Engineer: The starting design is an antibody Fv against a PqqD family protein.

Target: MKIKKGFILKSVSDKFIVVPVGEEAVNFNGLMTLNKSGKLLFEALQQESTIESLTELVMEKYEIDQRTAKLDVESFVKKLKDKQIIE

Starting design: VH: EVQLVQSGAEVKEPGSSVKVSCKASGGNFRDYVISWVRQAPGQGLEWMGVITIILNTPNYAQKFQGRVTITADESTTTVYMELSSLRSDDTALYYCARAMTEEEGNFWLFLGLDPWGQGTLVTVSS VL: AIRMTQSPSSLSASVGDRVTITCRASQSVNTNLNWYQQKPGKAPKVLIYGASNLQSGVPSRFSGSGSGTDFTLTISRLQPEDFATYYCQQQSFSTSSFGGGTKVEIK

Predicted starting complex, target first:
Amino acid sequence: MKIKKGFILKSVSDKFIVVPVGEEAVNFNGLMTLNKSGKLLFEALQQESTIESLTELVMEKYEIDQRTAKLDVESFVKKLKDKQIIE
Amino acid sequence: EVQLVQSGAEVKEPGSSVKVSCKASGGNFRDYVISWVRQAPGQGLEWMGVITIILNTPNYAQKFQGRVTITADESTTTVYMELSSLRSDDTALYYCARAMTEEEGNFWLFLGLDPWGQGTLVTVSS
Amino acid sequence: AIRMTQSPSSLSASVGDRVTITCRASQSVNTNLNWYQQKPGKAPKVLIYGASNLQSGVPSRFSGSGSGTDFTLTISRLQPEDFATYYCQQQSFSTSSFGGGTKVEIK
Repeated sequence: MKIKKGFILKSVSDKFIVVPVGEEAVNFNGLMTLNKSGKLLFEALQQESTIESLTELVMEKYEIDQRTAKLDVESFVKKLKDKQIIE
Repeated sequence: EVQLVQSGAEVKEPGSSVKVSCKASGGNFRDYVISWVRQAPGQGLEWMGVITIILNTPNYAQKFQGRVTITADESTTTVYMELSSLRSDDTALYYCARAMTEEEGNFWLFLGLDPWGQGTLVTVSS
Repeated sequence: AIRMTQSPSSLSASVGDRVTITCRASQSVNTNLNWYQQKPGKAPKVLIYGASNLQSGVPSRFSGSGSGTDFTLTISRLQPEDFATYYCQQQSFSTSSFGGGTKVEIK
């Protein structure tokens, strides 16, 4: 799974905003806001990724257990899938 | 309560430009999404463009690309629309309108236009 | 650009009638479609947003349905104050367009 080409990340103050561009800007009716952990996952998803690879990344960064990291990653990925942001 | 108050009516010569202001009050200006919509006499609504204030990012209808400029001034909570190279078929009532928004988790969704400004009549003399 | 085709362009109806107005998009807009009412000399007023959500303060005789390309605004029992022009609008992050409008007149 990987972020669709038409979504870019922009930093505004202390927020990170996913902005649709090109064709996706015609199809998407809003913005997505991210915290620092969401930014980490979004950047990793610029390359082909798995739930497992993303879980390992979160565990390394935030010193949390696998179960908690996996649930957070699965929740984040579900949000992206529901809005058709990942392919 | 959000309110949008526009500048007064203008009479312009062909080939000139007009800049209409839209002053917002009653909310957080950074959170506003402001569209410009015009209506020629006896005609339907025509969308011209939008600005997403937090991104300072305008987007324009293809018909107006190259002639329209939408800007915002956070210090005065005012949005501007400038239309250049005016011609007689640009005679219209020009509205600004704010997109309603709804937060859904991490998403900030843009909904219908409410409120609308009172409109600014621009007449381009023949 | 997404073209919105609104039908009919006008209609005549009596108080109490059920009125149906349709809007067709040239490509899918999912549920990103709004309906407006405009009376002469006034700014448009939003009735329905997101295809089917009734705006606060709008009478329940107004309803919207559809997704994708085909959308309908229905007035179940037309009232004297409902004689107006109605517009659909698709809206996304970067673009929007309105239908040509439907003028509802008294028969």

How does it sit?

Analyst: All structures and outcomes here are computed predictions, not measurements. Binder residues carry HC or LC, for heavy or light chain, and unprefixed residues are the target's. Numbering is sequential along each chain.

CDR-H3 follows a target strand and the adjoining loop: HC Asn106, HC Trp108 and HC Phe110 form backbone hydrogen bonds with Thr33, Leu31 and Asn29. HC Phe107 nestles among Phe28, Met32, Lys79, Lys83 and Ile85, and HC Glu104 forms a salt bridge with Lys83. In CDR-H2, HC Ile54 and HC Leu55 cover a hydrophobic patch around Ile17. In CDR-L3, LC Ser92, LC Phe93 and LC Ser94 hydrogen-bond to the backbone around Ala25. This design is the current lead until a step improves on it.

Engineer: Is the variant with HC Leu55 to Met, HC Phe107 to Tyr and LC Ser94 to Tyr predicted to bind worse?

Analyst: Yes, far worse. LC Tyr94 reaches Val19, Pro20 and Val21 but gives up serine's hydrogen bonds to Ala25, and its neighbours lose bonds too, suggesting that the bulky ring displaces the loop. HC Tyr107 gains a bond to the Lys79 backbone but leaves Ile85, while HC Met55 loses Ile17.

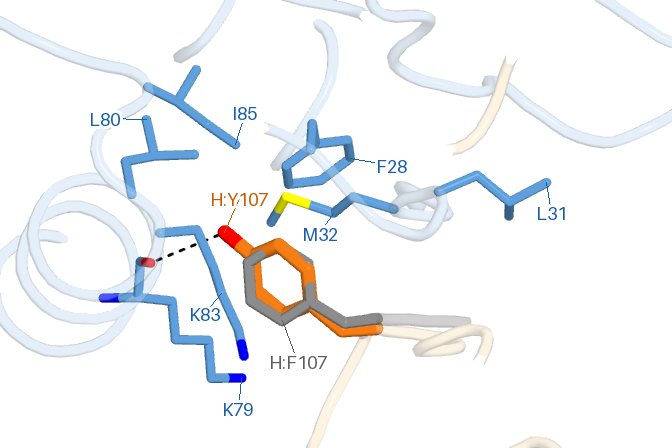
HC Phe107 to Tyr near Phe28, Lys79 and Ile85, with the old side chain gray, the new one orange and target residues blue. In every panel, a dashed line is a polar contact in that particular model; some don't hold up in repeat predictions, and the text doesn't count them.

Engineer: Do HC Ile54 to Met, HC Phe107 to Trp, LC Phe93 to Leu and LC Ser94 to Arg make it stick better?

Analyst: No, predicted binding is much worse. HC Met54 still meets Ile17, but the larger HC Trp107 trades Lys79 for Gly30 and Leu31. Both LC replacements lose their hydrogen bonds to Ala25, which probably loosens CDR-L3.

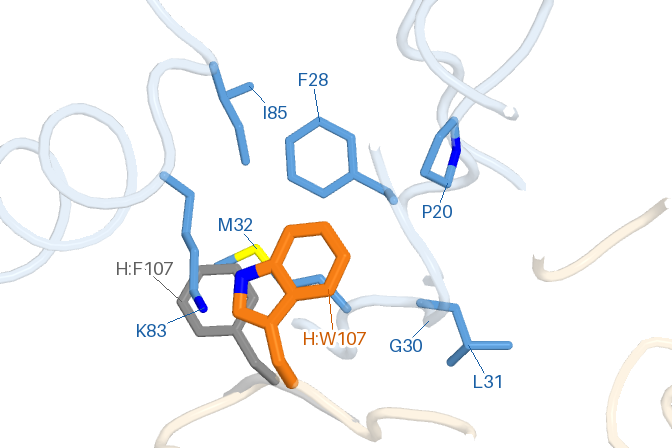
HC Phe107 to Trp among Phe28, Gly30, Met32 and Ile85.

Engineer: What is the impact of HC Trp108 to Ile, HC Leu109 to Thr, LC Phe93 to Tyr and LC Ser94 to Tyr?

Analyst: Computed binding strength is essentially unaffected. HC Ile108 stops resting against Leu31 but keeps the backbone bond, so the large ring seems dispensable. HC Thr109 stays peripheral. The LC tyrosines retain the packing but lose the hydrogen bonds, and the contacts don't explain why that costs so little.

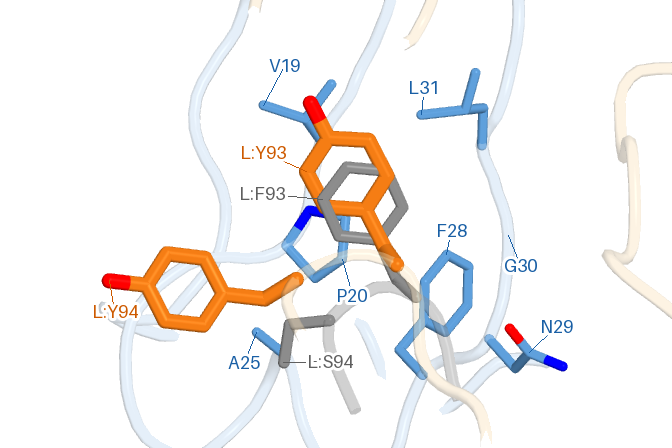
LC Phe93 to Tyr and LC Ser94 to Tyr beside Val19, Pro20 and Ala25.

Engineer: Is binding preserved, improved or reduced following HC Thr52 to Ser, HC Leu55 to Met, HC Phe110 to Tyr and LC Ser94 to Asn?

Analyst: Sharply reduced, in the prediction. HC Met55 only grazes the patch that leucine covered, and HC Ser52 loses a faint touch on Leu31. HC Tyr110 keeps its backbone bonds without the packing, and LC Asn94 no longer bonds to Ala25. Poorer burial of hydrophobic surface may contribute.

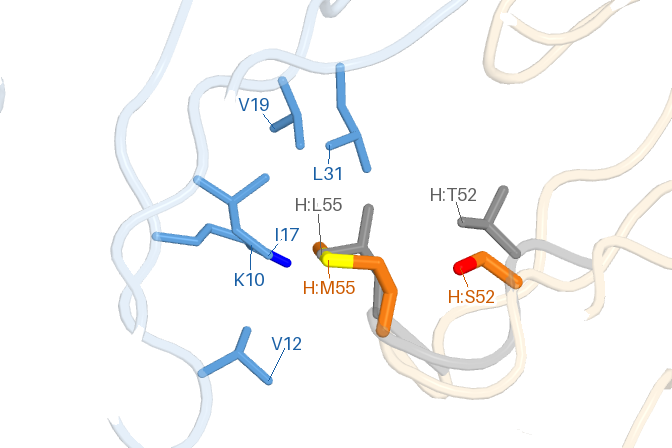
HC Leu55 to Met and HC Thr52 to Ser near Ile17, Val19 and Leu31.

Engineer: Do HC Arg30 to Lys, HC Glu104 to Tyr and LC Ser94 to Lys improve recognition?

Analyst: No, predicted recognition worsens. HC Tyr104 lies against Lys83, but a neutral ring cannot replace the salt bridge. LC Lys94 keeps the backbone bond to Ala25 and loses the one from serine's hydroxyl. Either loss could matter, while HC Lys30 stays at the rim in CDR-H1.

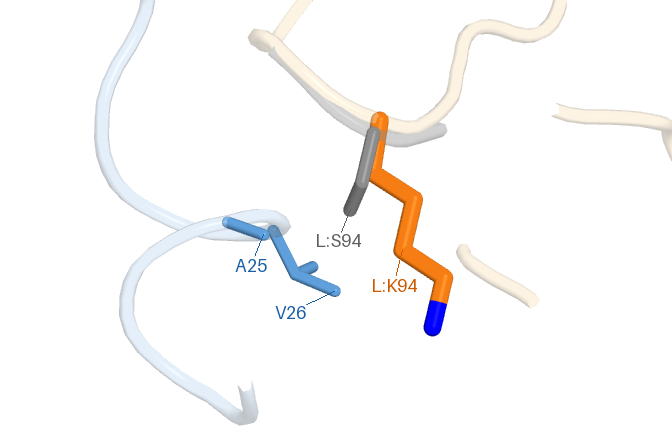
LC Ser94 to Lys beside Ala25 and Val26.

Engineer: Will it bind worse with HC Phe107 to Leu, LC Ser92 to Arg, LC Ser94 to Ala and LC Thr95 to Ile?

Analyst: Yes, it is expected to bind far worse. No reliable placement emerges, so the new contacts are unknown. The mutations remove the ring beside Phe28 and the hydroxyls that bond to Ala25 and Val26, plausibly weakening both chains' hold.

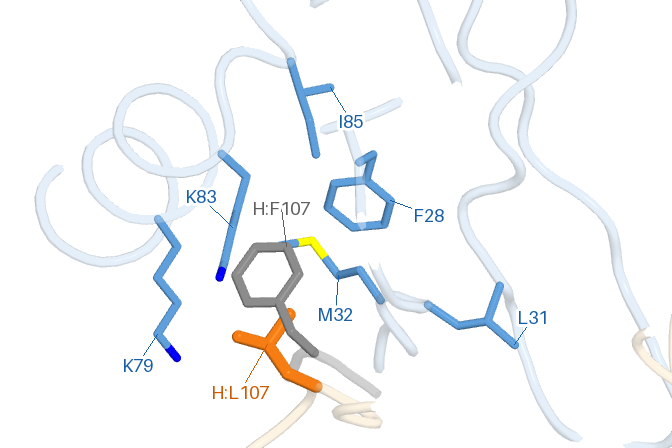
HC Phe107 to Leu with Phe28, Met32 and Ile85.

Engineer: Does it stick better with HC Arg30 to Trp, HC Leu55 to Trp and LC Ser94 to Trp?

Analyst: No, modelled binding falls steeply. HC Trp55 gains Ile8 and Lys10 but loses Leu31, and HC Trp30 merely brushes Lys15. LC Trp94 bonds to the Pro20 backbone instead of Ala25, while its neighbours lose bonds to Ala25 and Val26. The added bulk apparently disturbs the existing fit.

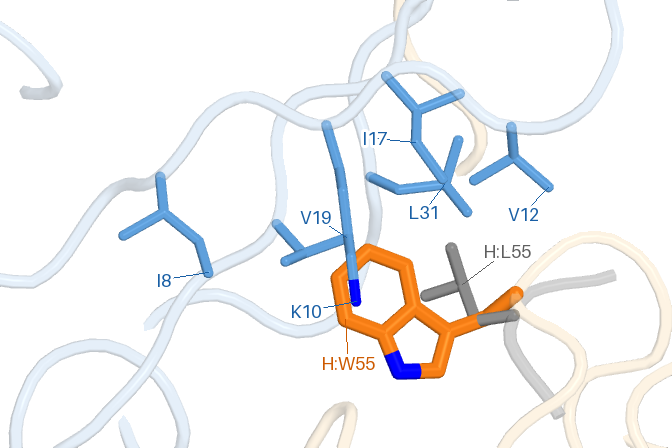
HC Leu55 to Trp near Ile8, Lys10, Ile17 and Val19.

Engineer: How do HC Arg30 to Glu, HC Leu55 to Gly and HC Phe110 to Tyr affect binding strength?

Analyst: It is predicted to decrease greatly. HC Gly55 makes a backbone bond to Lys10 but has no side chain to cover Ile17, Val19 and Leu31, a likely cost. HC Tyr110 loses Leu31 and some bonding to Asn29, and HC Glu30 remains marginal.

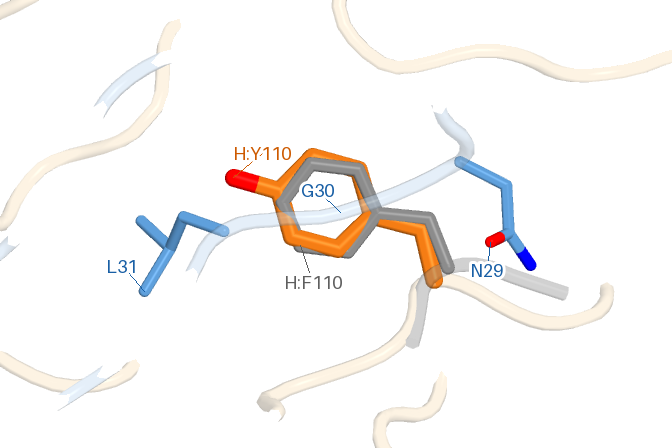
HC Phe110 to Tyr beside Asn29, Gly30 and Leu31.

Engineer: After HC Phe107 to Tyr, HC Phe110 to Tyr, LC Gln27 to Glu and LC Gln91 to Arg, is binding preserved, improved or reduced?

Analyst: Predicted binding is reduced. HC Tyr107 bonds to the Lys79 backbone but leaves Phe28 and Ile85, as though satisfying its hydroxyl draws the ring from its hydrophobic seat. HC Tyr110 loses some bonding to Asn29. Neither LC position has much contact before or after.

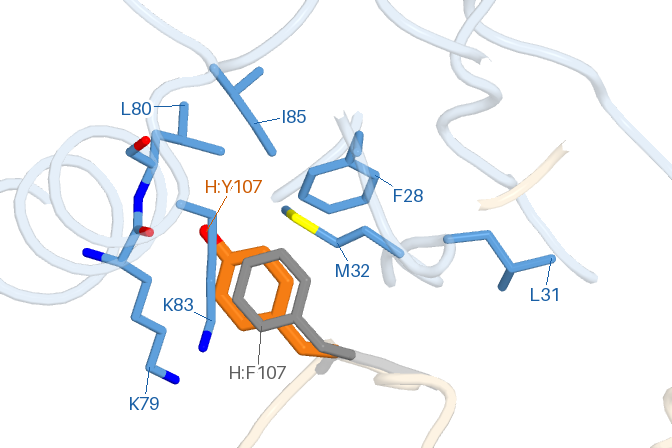
HC Phe107 to Tyr among Phe28, Met32, Lys79 and Ile85.

Engineer: Do HC Trp108 to Lys, HC Phe110 to Ile, LC Asn32 to Leu and LC Phe93 to Arg confer improved recognition?

Analyst: No, computed recognition is about the same, and the starting design remains the current lead. LC Leu32, in CDR-L1, exchanges a bond to Asn29 for contact with Asn27, and LC Arg93 moves from Val19, Pro20 and Leu31 to Val26. Both HC replacements keep their backbone pairing, which may help the interface absorb this.

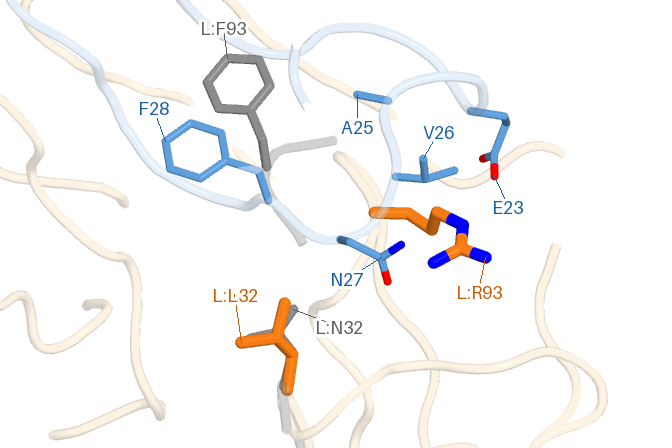
LC Phe93 to Arg and LC Asn32 to Leu near Val26 and Asn27, with the old binder laid onto the new pose.

Engineer: Is the variant with HC Glu104 to Asp, HC Trp108 to Lys and LC Gln91 to Ile going to bind worse?

Analyst: No, it is predicted to bind better and becomes the current lead, with all three mutations carried forward. HC Asp104 holds the Lys83 salt bridge on a shorter side chain. HC Lys108 keeps both the backbone bond and the packing with Leu31, as lysine's long hydrocarbon stem allows. LC Ile91, like glutamine, only skims Asn29. Other residues lose contact with Leu31, so the contacts don't explain the gain.

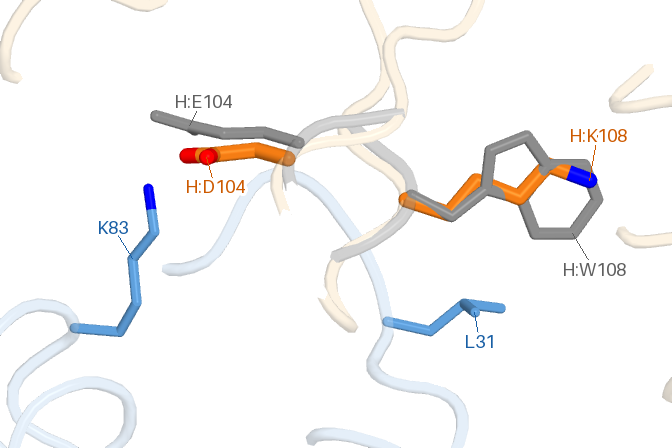
HC Trp108 to Lys and HC Glu104 to Asp with Leu31 and Lys83.

Engineer: Do HC Leu109 to Ile, LC Ser92 to Asn and LC Ser94 to Ala make the current lead stick better?

Analyst: No, they make predicted binding worse. LC Asn92 and LC Ala94 still touch Val26 and Ala25 but lose the serines' hydrogen bonds, and LC Thr95 leaves Val26. HC Ile109 stays peripheral, so the lost bonds are the likelier cause.

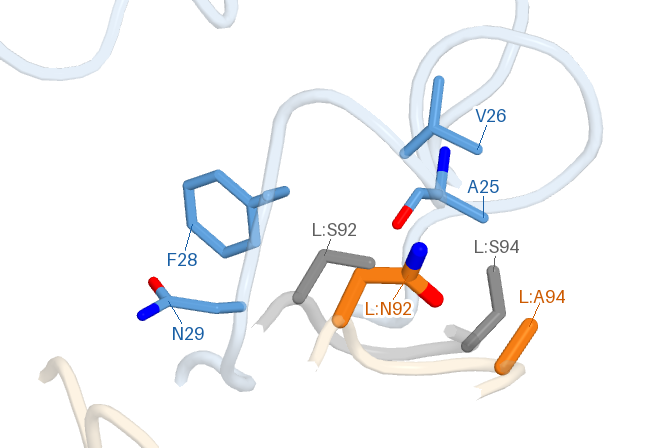
LC Ser92 to Asn and LC Ser94 to Ala beside Ala25 and Val26.

Engineer: Identify the impact of HC Thr57 to Ile, HC Phe110 to Tyr and LC Ser92 to Asp.

Analyst: Modelled binding strength drops sharply. LC Asp92 loses the bonds to the Ala25 and Val26 backbone, perhaps because a carboxylate cannot donate hydrogen bonds as a hydroxyl does. HC Tyr110 shifts its packing from Asn29 and Gly30 to Leu31. HC Ile57, in CDR-H2, still only grazes Lys10.

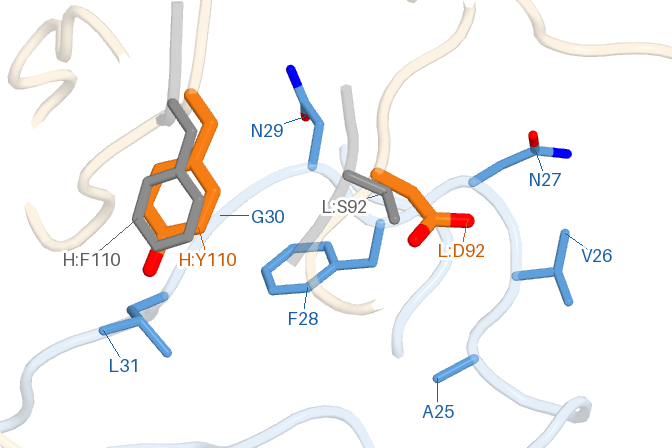
HC Phe110 to Tyr and LC Ser92 to Asp along Ala25 through Leu31.

Engineer: Is binding preserved, improved or reduced with HC Arg30 to Ile, HC Val33 to Thr and HC Leu109 to Lys?

Analyst: Preserved, by prediction, so the current lead stands. Neither new CDR-H1 residue holds the target. HC Lys109 settles against Asn29, which leucine only brushed, and HC Thr57 gains a bond to Lys10, but HC Phe107 loses Lys79 and Ile85. Gains and losses may cancel.

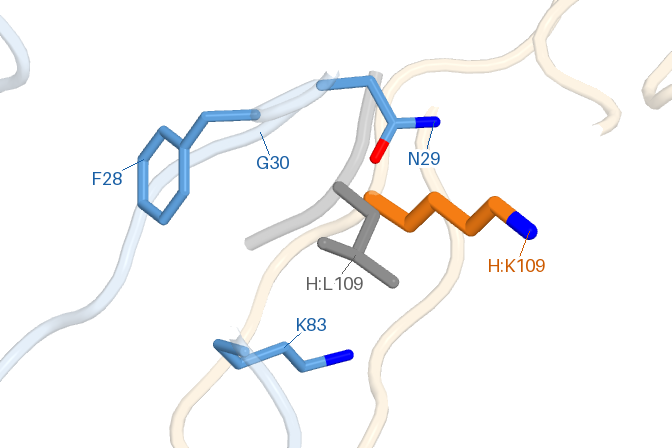
HC Leu109 to Lys near Asn29, Gly30 and Lys83.

Engineer: Do HC Arg30 to Ile, HC Tyr32 to Leu, HC Gly112 to Ala and LC Ser96 to Gly improve recognition?

Analyst: Yes, predicted recognition improves, and all four join the current lead. None of the new residues, in CDR-H1, CDR-H3 and CDR-L3, steadily touches the target, and of the old ones only the arginine grazed it. Contacts give no explanation, though an effect on loop shape is possible.

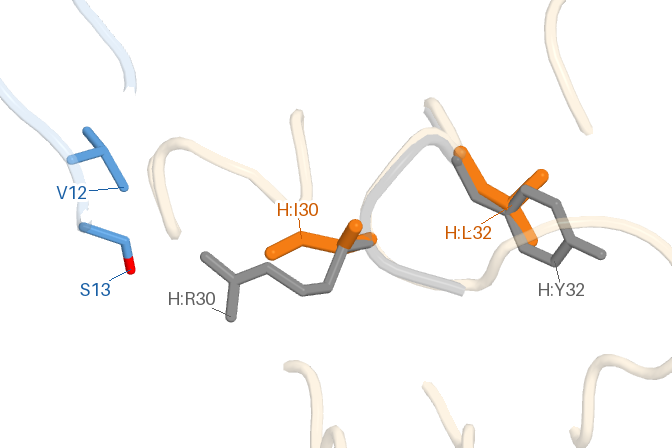
HC Arg30 to Ile and HC Tyr32 to Leu with Val12 and Ser13.

Engineer: Will HC Lys108 to Ser, HC Leu109 to Thr, HC Phe110 to Thr and LC Phe93 to Trp make it bind worse?

Analyst: Yes, far worse in the prediction. The binder shifts, and CDR-H3 slips along the strand: HC Ser108 pairs with Thr33 instead of Leu31, and HC Thr110 with Leu31 instead of Asn29. HC Thr109 meets Lys83, the HC Asp104 salt bridge breaks, and LC Trp93 loses the hold around Ala25. The former side chains may help set the backbone's alignment.

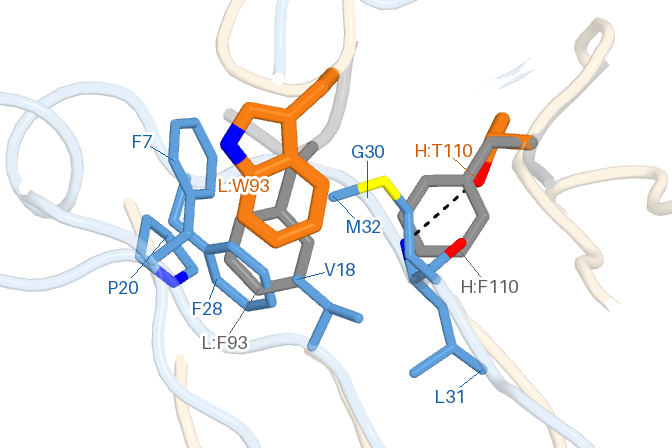
LC Phe93 to Trp and HC Phe110 to Thr near Phe28 and Leu31, with the old binder laid onto the new pose.

Engineer: Does it stick better with HC Leu55 to Phe, HC Phe107 to Tyr, HC Phe110 to Leu and LC Asn32 to Leu?

Analyst: No, computed binding is much worse, and the placement is too uncertain to read. Altering the residues facing Ile17, Phe28 and Asn29 together may remove too much support.

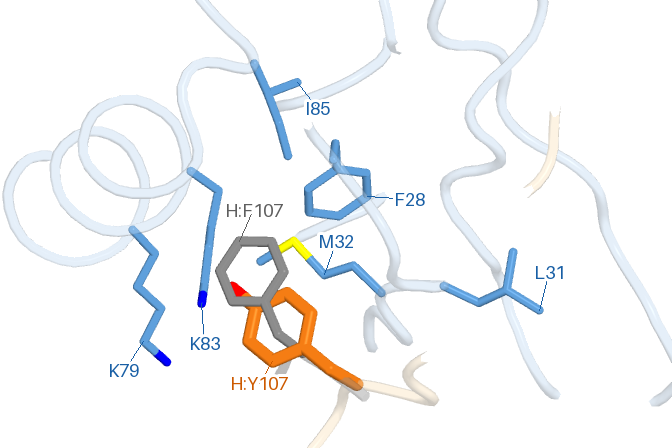
HC Phe107 to Tyr with Phe28, Met32 and Lys83.

Engineer: What do HC Ile54 to Val, HC Asp104 to Pro, HC Phe110 to Ile and LC Ser92 to Lys do to binding strength?

Analyst: It is expected to decrease greatly, and no dependable pose shows why. Proline cannot form the salt bridge with Lys83, and lysine is probably too long to reproduce serine's bonds to Ala25 and Val26.

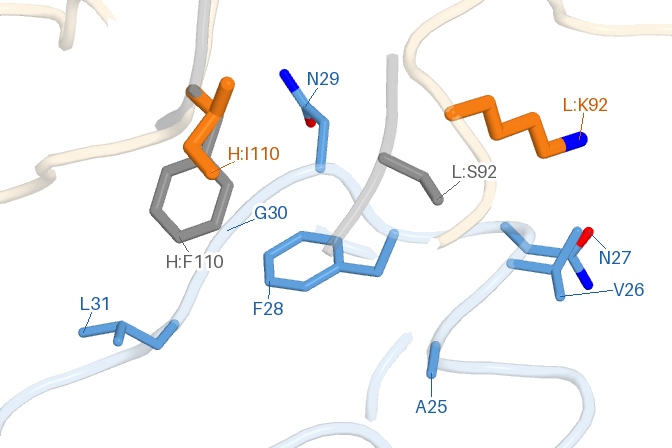
HC Phe110 to Ile and LC Ser92 to Lys near Ala25, Val26 and Asn29, with the variant laid onto the earlier design's pose.

Engineer: Which design is best overall?

Analyst: The current lead, predicted to bind far better than the start, with a confidently modelled interface. It carries HC Arg30 to Ile, HC Tyr32 to Leu, HC Glu104 to Asp, HC Trp108 to Lys, HC Gly112 to Ala, LC Gln91 to Ile and LC Ser96 to Gly.

Final design: VH: EVQLVQSGAEVKEPGSSVKVSCKASGGNFIDLVISWVRQAPGQGLEWMGVITIILNTPNYAQKFQGRVTITADESTTTVYMELSSLRSDDTALYYCARAMTEEDGNFKLFLALDPWGQGTLVTVSS VL: AIRMTQSPSSLSASVGDRVTITCRASQSVNTNLNWYQQKPGKAPKVLIYGASNLQSGVPSRFSGSGSGTDFTLTISRLQPEDFATYYCQQISFSTGSFGGGTKVEIK

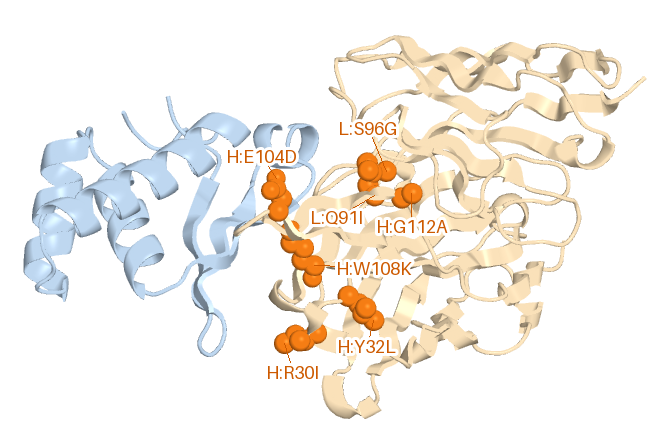
The whole final complex, with the target pale blue, the binder pale orange and side chains that differ from the start as orange spheres.

Engineer: What does this target want from a binder?

Analyst: The mutations come in groups, so individual preferences are inferences. The predictions favor a CDR-H3 backbone paired with Asn29, Leu31 and Thr33, a phenylalanine at HC 107 between Phe28 and Ile85, and an acidic side chain at HC 104 facing Lys83. They favor branched hydrophobic residues at HC 54 and HC 55 over Ile17 and Val19, and small hydroxyl side chains at LC 92 and LC 94 for the backbone around Ala25. HC 108 accepts lysine or isoleucine with its backbone bond intact. Phenylalanine suits HC 110 and LC 93, though each is replaceable in some combinations.

They disfavor replacing HC Leu55, HC Phe107 or LC Ser92, or putting tyrosine at HC 110, since every variant that does so fares worse. Larger side chains that reach new surface at the expense of existing hydrogen bonds generally bring no predicted gain.